Biochemist: The target is a DUF98 domain-containing protein from Alteromonas, possibly just one domain of it. What is the site like?

Structural biologist: It spans strands and loops, mixing charged and hydrophobic side chains. Every structure and outcome here is a computed prediction, not a measurement.

Biochemist: The target sequence is: MEPYYCKTENEQTLFRKDGFVKGWSIPQRGMEKQLPMEEVPPFLRTLLVTDGTVTKSLEAYFWEPVTVVPIDQGLRKAEYDVPWLKVSSGEDVLTREVKLQGANSHSVYATAFSIIRPKIIPAFFRQRLLRGEIGIGMLIRDSGMESYREVLEIGLERFPSFHYDENSNRIEKIKVLFRTYRIVLGGEAAILITERFPKALFE

The starting binder, a nanobody, is: EVQLVESGGGQVETGGSLRLSCQASGSTGTIYSMAWFRQRPGKEREFVATISMFGSSTTYGSSVKGRFTISRDNAKSTVYLQMNSLKPEDTAVYYCYAIAREADSWGQGTQVTVSS

A model of the two together, with the target as the first chain:
């Protein structure tokens, strides 16, 4: 049994009409009070449940090209245990951080942070991923490995702003909707991804 | 709750270097970012540098870019500020700041004095 996966009676009811739209709530990190799903912007509710490409969904909604902008990528030792990925502290991981940015507006519609177990990835694709020649989506599509997604956590959190005002005497936090999911490749938990969406941009 | 303790401040001549440290304790797993701010005499507190605790993304204030480097050691719950090519206008109290899930935290500050 997955300790971080959805509550048992609601796992296979996540997409039932009565459970997902009315009366359903998600956690607000740092607060006891939950956020009613009615207060989540409708398009974000769609993004939270979709198996489709987030980039293409953002392009269709905001009606502009969306660029994947690399922020950071590197092979490093895991700094903590990552139980959802079966990674122990000190184990080799590939970390990757990107922005999904409107090409015309320059708005940051989302960020994504990924932890990847490189030993689960076939060597050919692993090397290309490390060199930045392919992304995670291309790896999954082109490897031919059977894959599926498991949503582990959805919530609202106050997160440091993606834009920084150096004239401010503090760092502003903004409300983001996040989801954390893992991608299972060939029966092995291989990739853990947290996507963050600034709530205000979707309202 | 997160507590922050700065160290490494002191007096140095123009052109010199100092390394500040900030050790975090308590609920350090709730920290999103660590930052350095400074308050020069008679001025408001101003941004110096920040580093994400989810990877290695950094941002610098325009007045220190190229001279200062922020880094972290999560195993020690510590953030560093390497200050090179110091100028008299860098004289300030330097504050460590943690942006966390619940409440943000400030350190007590450490004095840096750059003599001409």
């Amino acid at each position: 049994m997955e300790p971080y996966y959805c509550k048992t009676e609601n796992e296979q009811t996540l997409f039932r009409k009565d459970g997902f739209v009315k009366g359903w709530s998600i956690p607000q990190r740092g607060m006891e009070k939950q956020l009613p799903m009615e207060e989540v912007p409708p398009f974000l509710r769609t993004l939270l449940v979709t198996d489709g490409t987030v980039t293409k969904s953002l392009e269709a909604y905001f009606w502009e090209p969306v660029t994947v902008v690399p922020i950071d990528q590197g092979l490093r030792k895991a700094e903590y245990d990552v139980p959802w990925l079966k990674v122990s502290s000190g184990e080799d991981v590939l970390t990757r951080e990107v922005k999904l940015q409107g090409a015309n507006s320059h708005s940051v519609y989302a960020t994504a942070f990924s932890i990847i177990r490189p030993k689960i990835i076939p060597a050919f694709f692993r090397q290309r991923l490390l060199r930045g020649e392919i992304g995670i989506g291309m790896l999954i599509r082109d490897s031919g490995m059977e894959s599926y997604r498991e949503v582990l956590e959805i919530g609202l959190e106050r997160f440091p702003s993606f834009h920084y005002d150096e004239n401010s005497n503090r760092i502003e936090k903004i409300k983001v909707l996040f989801r954390t999911y893992r991608i299972v490749l060939g029966g092995e938990a291989a990739i853990l991804i947290t996507e963050r969406f600034p709530k205000a941009l979707f309202e | 709750e997160v507590q922050l303790v700065e160290s490494g401040g002191g007096q140095v001549e123009t052109g010199g270097s100092l390394r500040l440290s900030c050790q975090a304790s308590g609920s350090t797993g709730t920290i999103y970012s660590m930052a350095w701010f400074r308050q020069r005499p008679g001025k408001e507190r101003e941004f110096v540098a920040t580093i994400s605790m989810f990877g290695s993304s950094t941002t610098y204030g325009s007045s220190v870019k190229g001279r200062f480097t922020i880094s972290r050691d999560n195993a020690k719950s510590t953030v560093y500020l390497q200050m090179n090519s110091l100028k008299p206008e860098d004289t300030a109290v330097y504050y460590c700041y943690a942006i966390a899930r619940e409440a943000d935290s400030w350190g007590q500050g450490t004095q840096v004095t750059v003599s001409s």

Numbering is sequential along each chain, with no antibody scheme. Each step is compared with the parent sequence, the best design so far.

Binder Ile99, in CDR3, rests against target Pro160, Ile171 and Lys173. Does I99F make a stronger or weaker candidate?

Structural biologist: Much weaker, it seems. No reliable complex is predicted, perhaps because the ring is too bulky there.

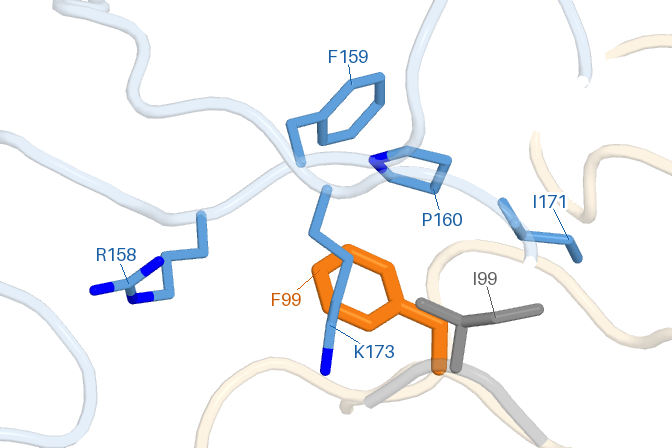
I99F beside target Pro160, Ile171 and Lys173, with the old side chain gray, the new one orange and target residues blue. The close-ups each come from a single predicted structure, whose polar contacts are dashed; the discussion ignores those that don't recur across predictions.

Biochemist: Binder Phe54, in CDR2, leans on target Phe113. Would binding be better or worse after F54Y?

Structural biologist: Neither; it is predicted to be similar. Tyrosine keeps that contact and reaches target Tyr4, without evident benefit. The parent sequence stays.

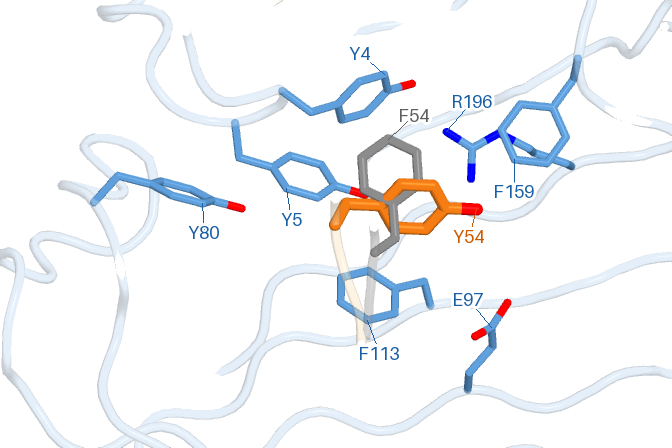
F54Y with target Tyr4 and Phe113.

Biochemist: Binder Tyr32, in CDR1, hydrogen-bonds to target Glu157 and lies against Phe159 and Pro160. Binder Gly55 grazes target Asp72, Arg76 and Phe113. With Y32F and G55H, does binding go down?

Structural biologist: Yes, predicted binding falls sharply. Phe32 loses target Glu157, while His55 hydrogen-bonds to target Glu97 and contacts Phe113. Either swap could be responsible.

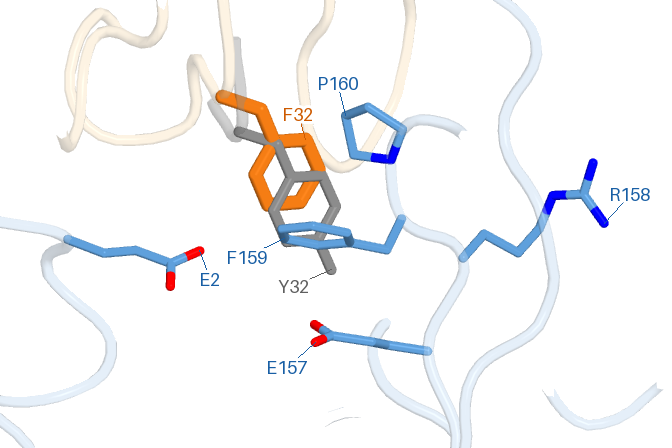
Y32F with target Glu157, Phe159 and Pro160.

Biochemist: Does Y32S, at that same Glu157-contacting tyrosine, weaken or strengthen binding?

Structural biologist: It greatly weakens predicted binding, leaving no dependable pose. Serine is probably too short to replace either the ring or its hydrogen bond.

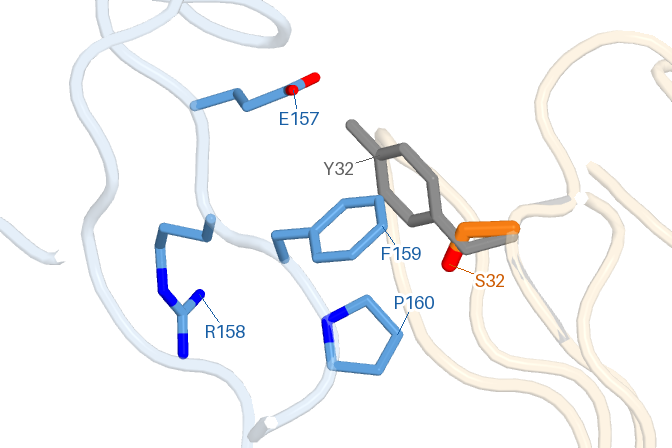
Y32S laid onto the parent's pose, near target Glu157, Phe159 and Pro160.

Biochemist: Binder Ala35, in CDR1, brushes target Ile171, and Phe54 meets target Phe113. Is A35F with F54W beneficial, detrimental or neutral?

Structural biologist: Highly detrimental in the prediction, with no convincing docking. Both add bulk, so crowding is plausible, but I cannot say which matters.

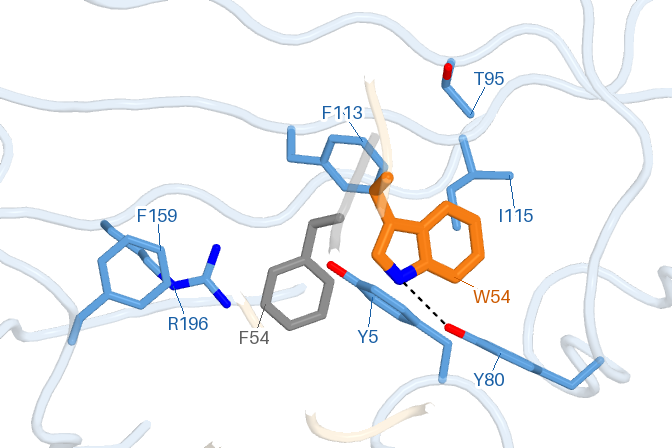
F54W with target Tyr5, Phe113 and Phe159.

Biochemist: Binder Gly55, in CDR2, sits just beside target Asp72, Arg76 and Phe113. Is G55A a stronger or weaker candidate?

Structural biologist: Far weaker, it seems; the predicted placement becomes uncertain. There may be no room for a methyl, or the loop may need backbone angles that favor glycine.

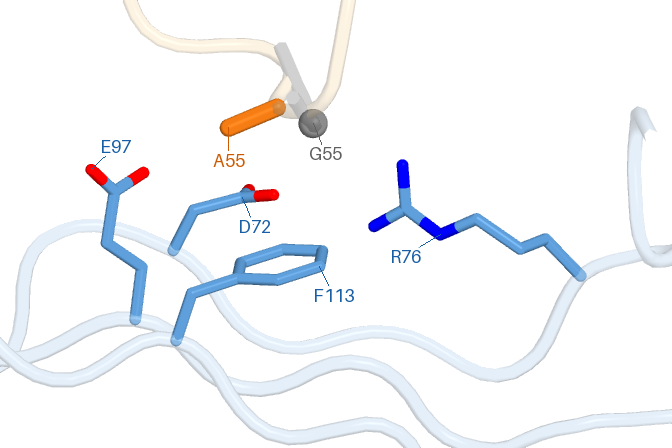
G55A laid onto the parent's pose, near target Asp72, Arg76 and Phe113.

Biochemist: Next door, binder Ser56 hydrogen-bonds to target Arg76. Better or worse after S56G?

Structural biologist: Better, by prediction, so this becomes the parent sequence. Gly56 only skims target Asp72 and Arg76, and binder Arg72 no longer crowds the likewise positive Arg76. Flexibility may let the loop settle more comfortably.

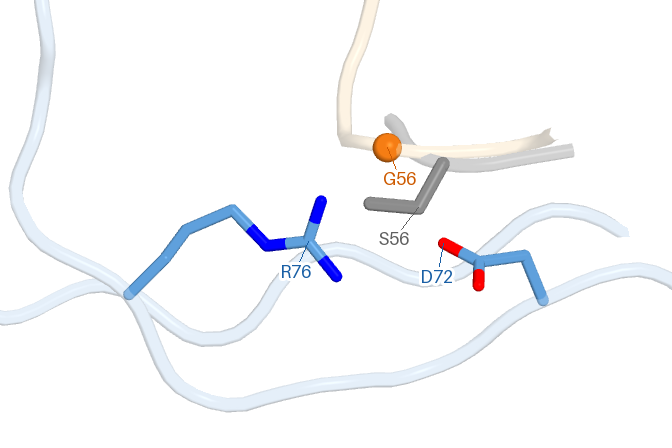
S56G with target Asp72 and Arg76.

Biochemist: Binder Tyr32 now touches target Tyr4 besides its earlier partners, and Ala100, in CDR3, makes a backbone hydrogen bond to target Lys173. Does binding drop with Y32W and A100T?

Structural biologist: Yes, steeply in the model. Thr100 keeps its bond. Trp32 still covers target Glu157, Phe159 and Pro160 but loses the hydrogen bond, and several contacts elsewhere disappear. That lost bond may matter, though neither swap is isolated.

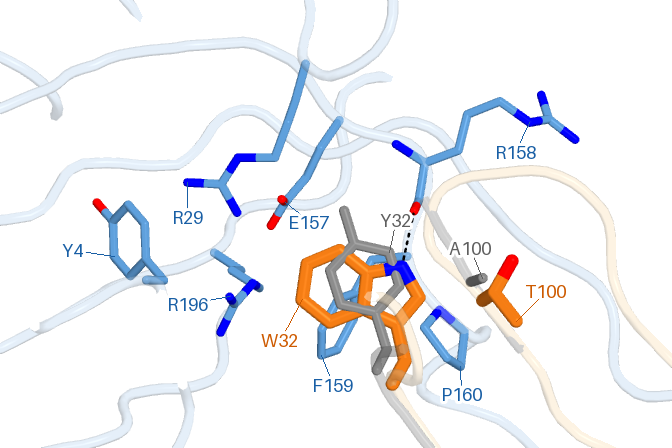
Y32W and A100T with target Tyr4, Glu157, Phe159 and Pro160.

Biochemist: Binder Phe54 now nestles against target Tyr4, Phe113 and Phe159, while Ile99 retains target Pro160, Ile171 and Lys173. Do F54Y and I99V weaken or strengthen binding?

Structural biologist: They are predicted to weaken it. Val99 keeps the same partners, but Tyr54 hardly reaches target Tyr4 and Phe113. Looser aromatic packing could contribute.

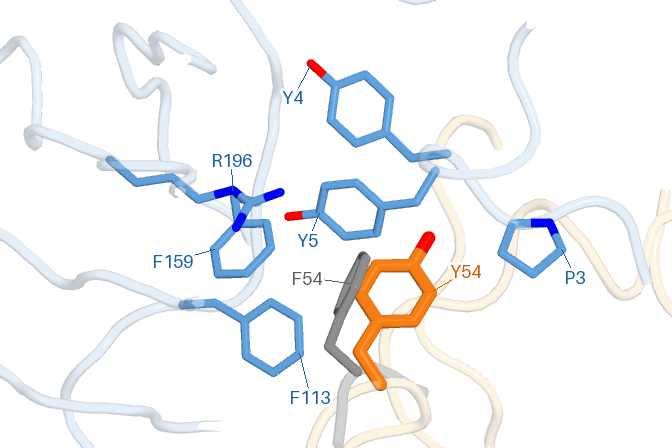
F54Y with target Tyr4, Phe113 and Phe159.

Biochemist: And F54Y alone, from those same three aromatic contacts: beneficial, detrimental or neutral?

Structural biologist: Detrimental, the model says. Tyr54 keeps target Phe113 and Phe159 and hydrogen-bonds to Arg196, but loses Tyr4. This swap was neutral before S56G, so the loop may now suit a plain ring better. Valine's effect remains unresolved.

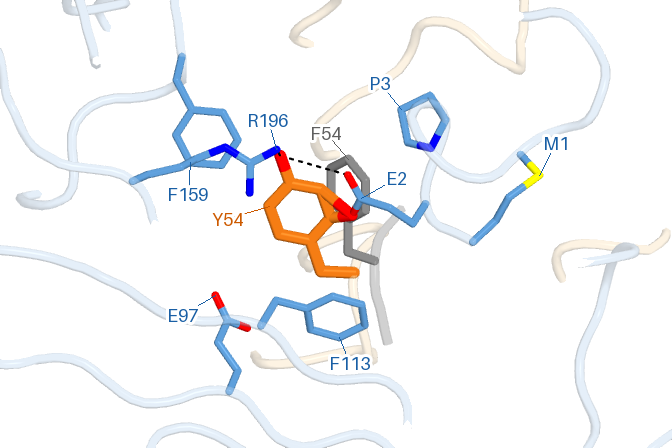
F54Y with target Phe113, Phe159 and Arg196.

Biochemist: Binder Ser33, in CDR1, just reaches target Pro160. Does S33L give a stronger or weaker candidate?

Structural biologist: A weaker one, as predicted. Leucine presses on that proline, but binder Glu102 loses its backbone bond to target Lys173, Tyr97 leaves target Arg170, and Arg72 approaches target Arg76 again. The bulk may shift the binder.

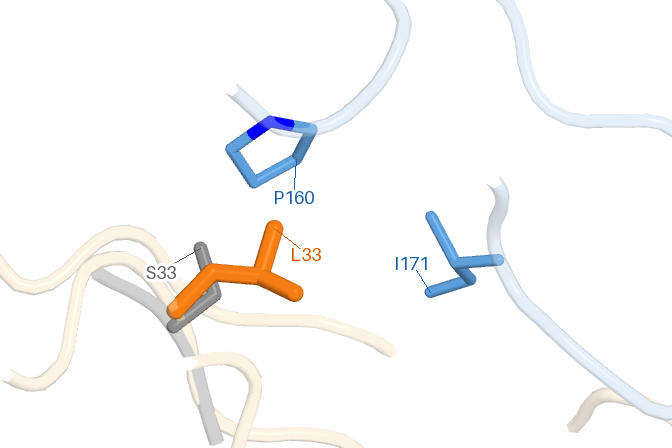
S33L with target Pro160 and Ile171.

Biochemist: Binder Arg101, in CDR3, lies against target Arg29 and Gly30. Better or worse after R101W?

Structural biologist: Predicted binding is better, and the swap joins the parent sequence. Tryptophan keeps both contacts and adds a backbone hydrogen bond to target Arg158. Replacing a positive charge beside an arginine with a neutral ring probably relieves repulsion.

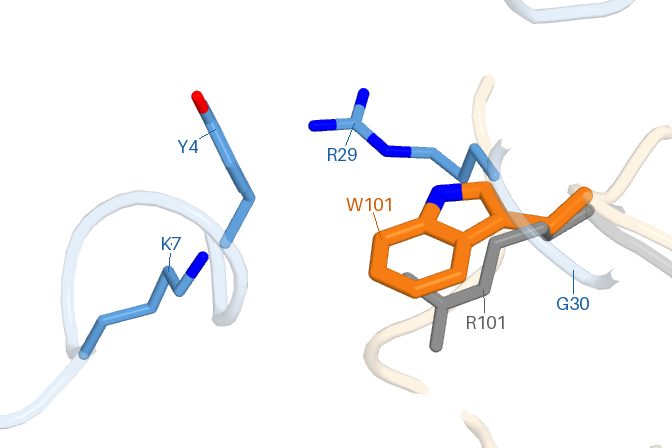
R101W with target Arg29 and Gly30.

Biochemist: Binder Tyr32 still engages target Glu157, Phe159 and Pro160. Does binding go down with Y32I?

Structural biologist: Yes, it is expected to. Isoleucine retains target Phe159 and Pro160 but not Glu157, and binder Ala100 and Glu102 lose their backbone bonds to target Lys173. Hydrophobic contact alone seems insufficient here.

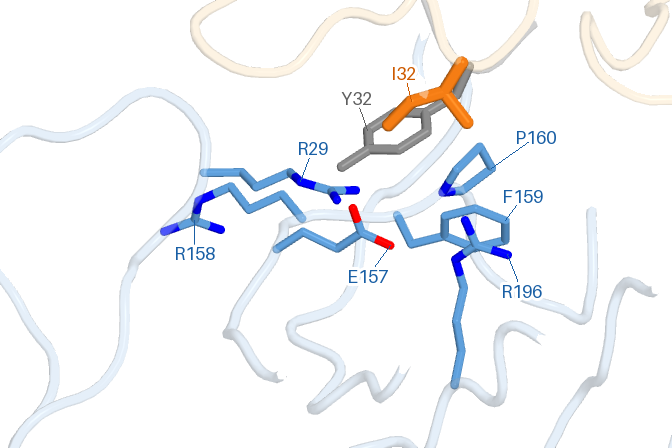
Y32I with target Glu157, Phe159 and Pro160.

Biochemist: Binder Gly55 lightly contacts target Asp72, Arg76, Thr95 and Phe113. Does G55N weaken or strengthen binding?

Structural biologist: It weakens modelled binding severely, and no trustworthy pose emerges. Asparagine often tolerates glycine-like backbone angles, so lack of space may be the likelier explanation.

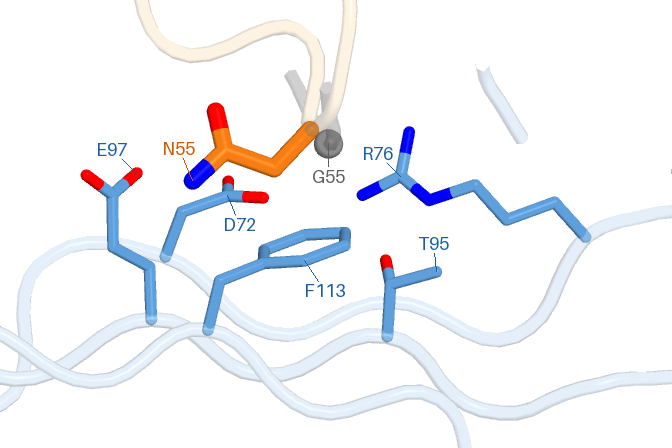
G55N laid onto the parent's pose, near target Asp72, Arg76, Thr95 and Phe113.

Biochemist: Binder Glu102, in CDR3, touches target Gly30, and its backbone bonds to target Lys173. Is E102Q beneficial, detrimental or neutral?

Structural biologist: The prediction is detrimental. Glutamine keeps both and even hydrogen-bonds to the target's Gly30 backbone, so contacts don't explain it. Perhaps negative charge helps near target Arg158 and Lys173.

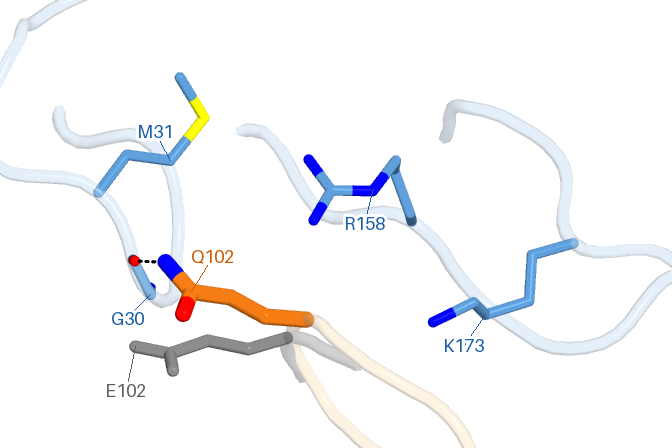
E102Q with target Gly30, Arg158 and Lys173.

Biochemist: Binder Tyr97, in CDR3, rests on target Ile171 and hydrogen-bonds to its backbone; Glu102 has the contacts just described. Is Y97H with E102M a stronger or weaker candidate?

Structural biologist: Much weaker, it seems, with no credible complex predicted. Losing the charge again may contribute, but the swaps cannot be separated.

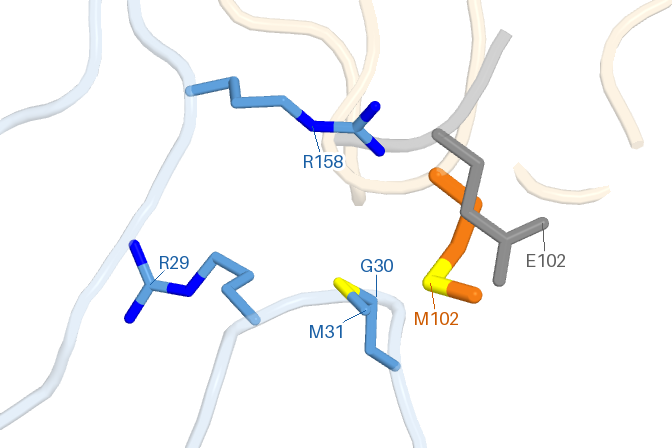
E102M laid onto the parent's pose, near target Arg29, Gly30 and Arg158.

Biochemist: Binder Ser57, in CDR2, grazes target Ile71, Asp72 and Glu97, and Tyr97 still holds target Ile171. Better or worse after S57A and Y97Q?

Structural biologist: Better in the prediction, so both enter the parent sequence. Ala57 keeps the same faint contacts, Gln97 only brushes target Arg170 and Ile171, and binder Phe54 regains target Tyr4, which it lost with R101W. The contacts offer no clear explanation, and neither swap can take the credit alone.

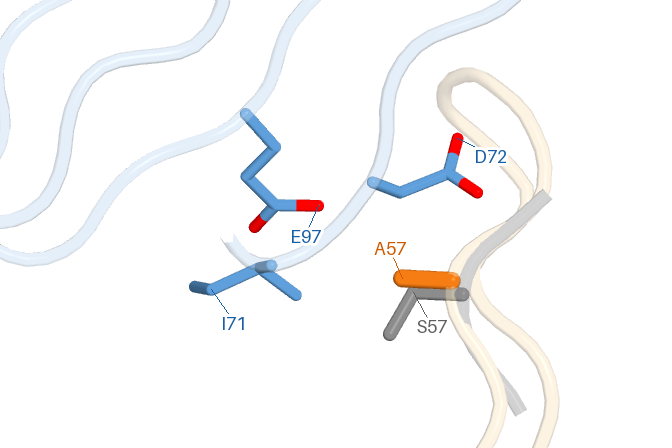
S57A with target Ile71, Asp72 and Glu97.

Biochemist: Which design is best overall?

Structural biologist: That one, carrying S56G, S57A, Y97Q and R101W. It is predicted to bind far better than the start, with a confidently modelled interface.

Its sequence is: EVQLVESGGGQVETGGSLRLSCQASGSTGTIYSMAWFRQRPGKEREFVATISMFGGATTYGSSVKGRFTISRDNAKSTVYLQMNSLKPEDTAVYYCQAIAWEADSWGQGTQVTVSS

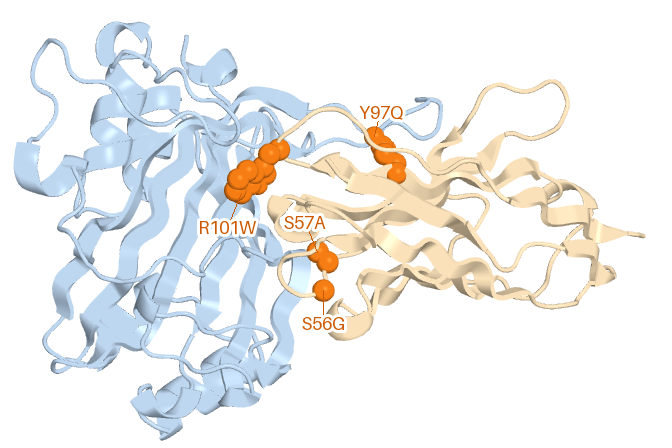
The final complex, with the target pale blue, the binder pale orange and side chains that differ from the start as orange spheres.

Biochemist: So what does this target want from a binder?

Structural biologist: The predictions favor tyrosine at binder position 32, covering target Phe159 and Pro160 while bonding to Glu157. They favor phenylalanine at 54 against target Tyr4, Tyr5 and Phe113, followed by glycines at 55 and 56. In CDR3, they favor isoleucine at 99 against target Pro160, Ile171 and Lys173, tryptophan at 101 beside target Arg29, and glutamate at 102, with the backbones of 100 and 102 bonding to target Lys173. Ala57 and Gln97 are supported only as a pair.

The framework contributes too, though no swap probes it. Binder Phe37, Arg45, Phe47, Ser62 and Trp106 meet the target loop from Glu166 to Ile171, and binder Arg72 and Asn74 engage target Glu79.

The predictions argue against any side chain at 55, added bulk at 33 or 99, replacing Tyr32, removing the charge at 102, and a positive charge facing target Arg29. An extra hydrogen bond is no guarantee: F54Y on the Gly56 parent and E102Q each add one, yet both lower predicted binding.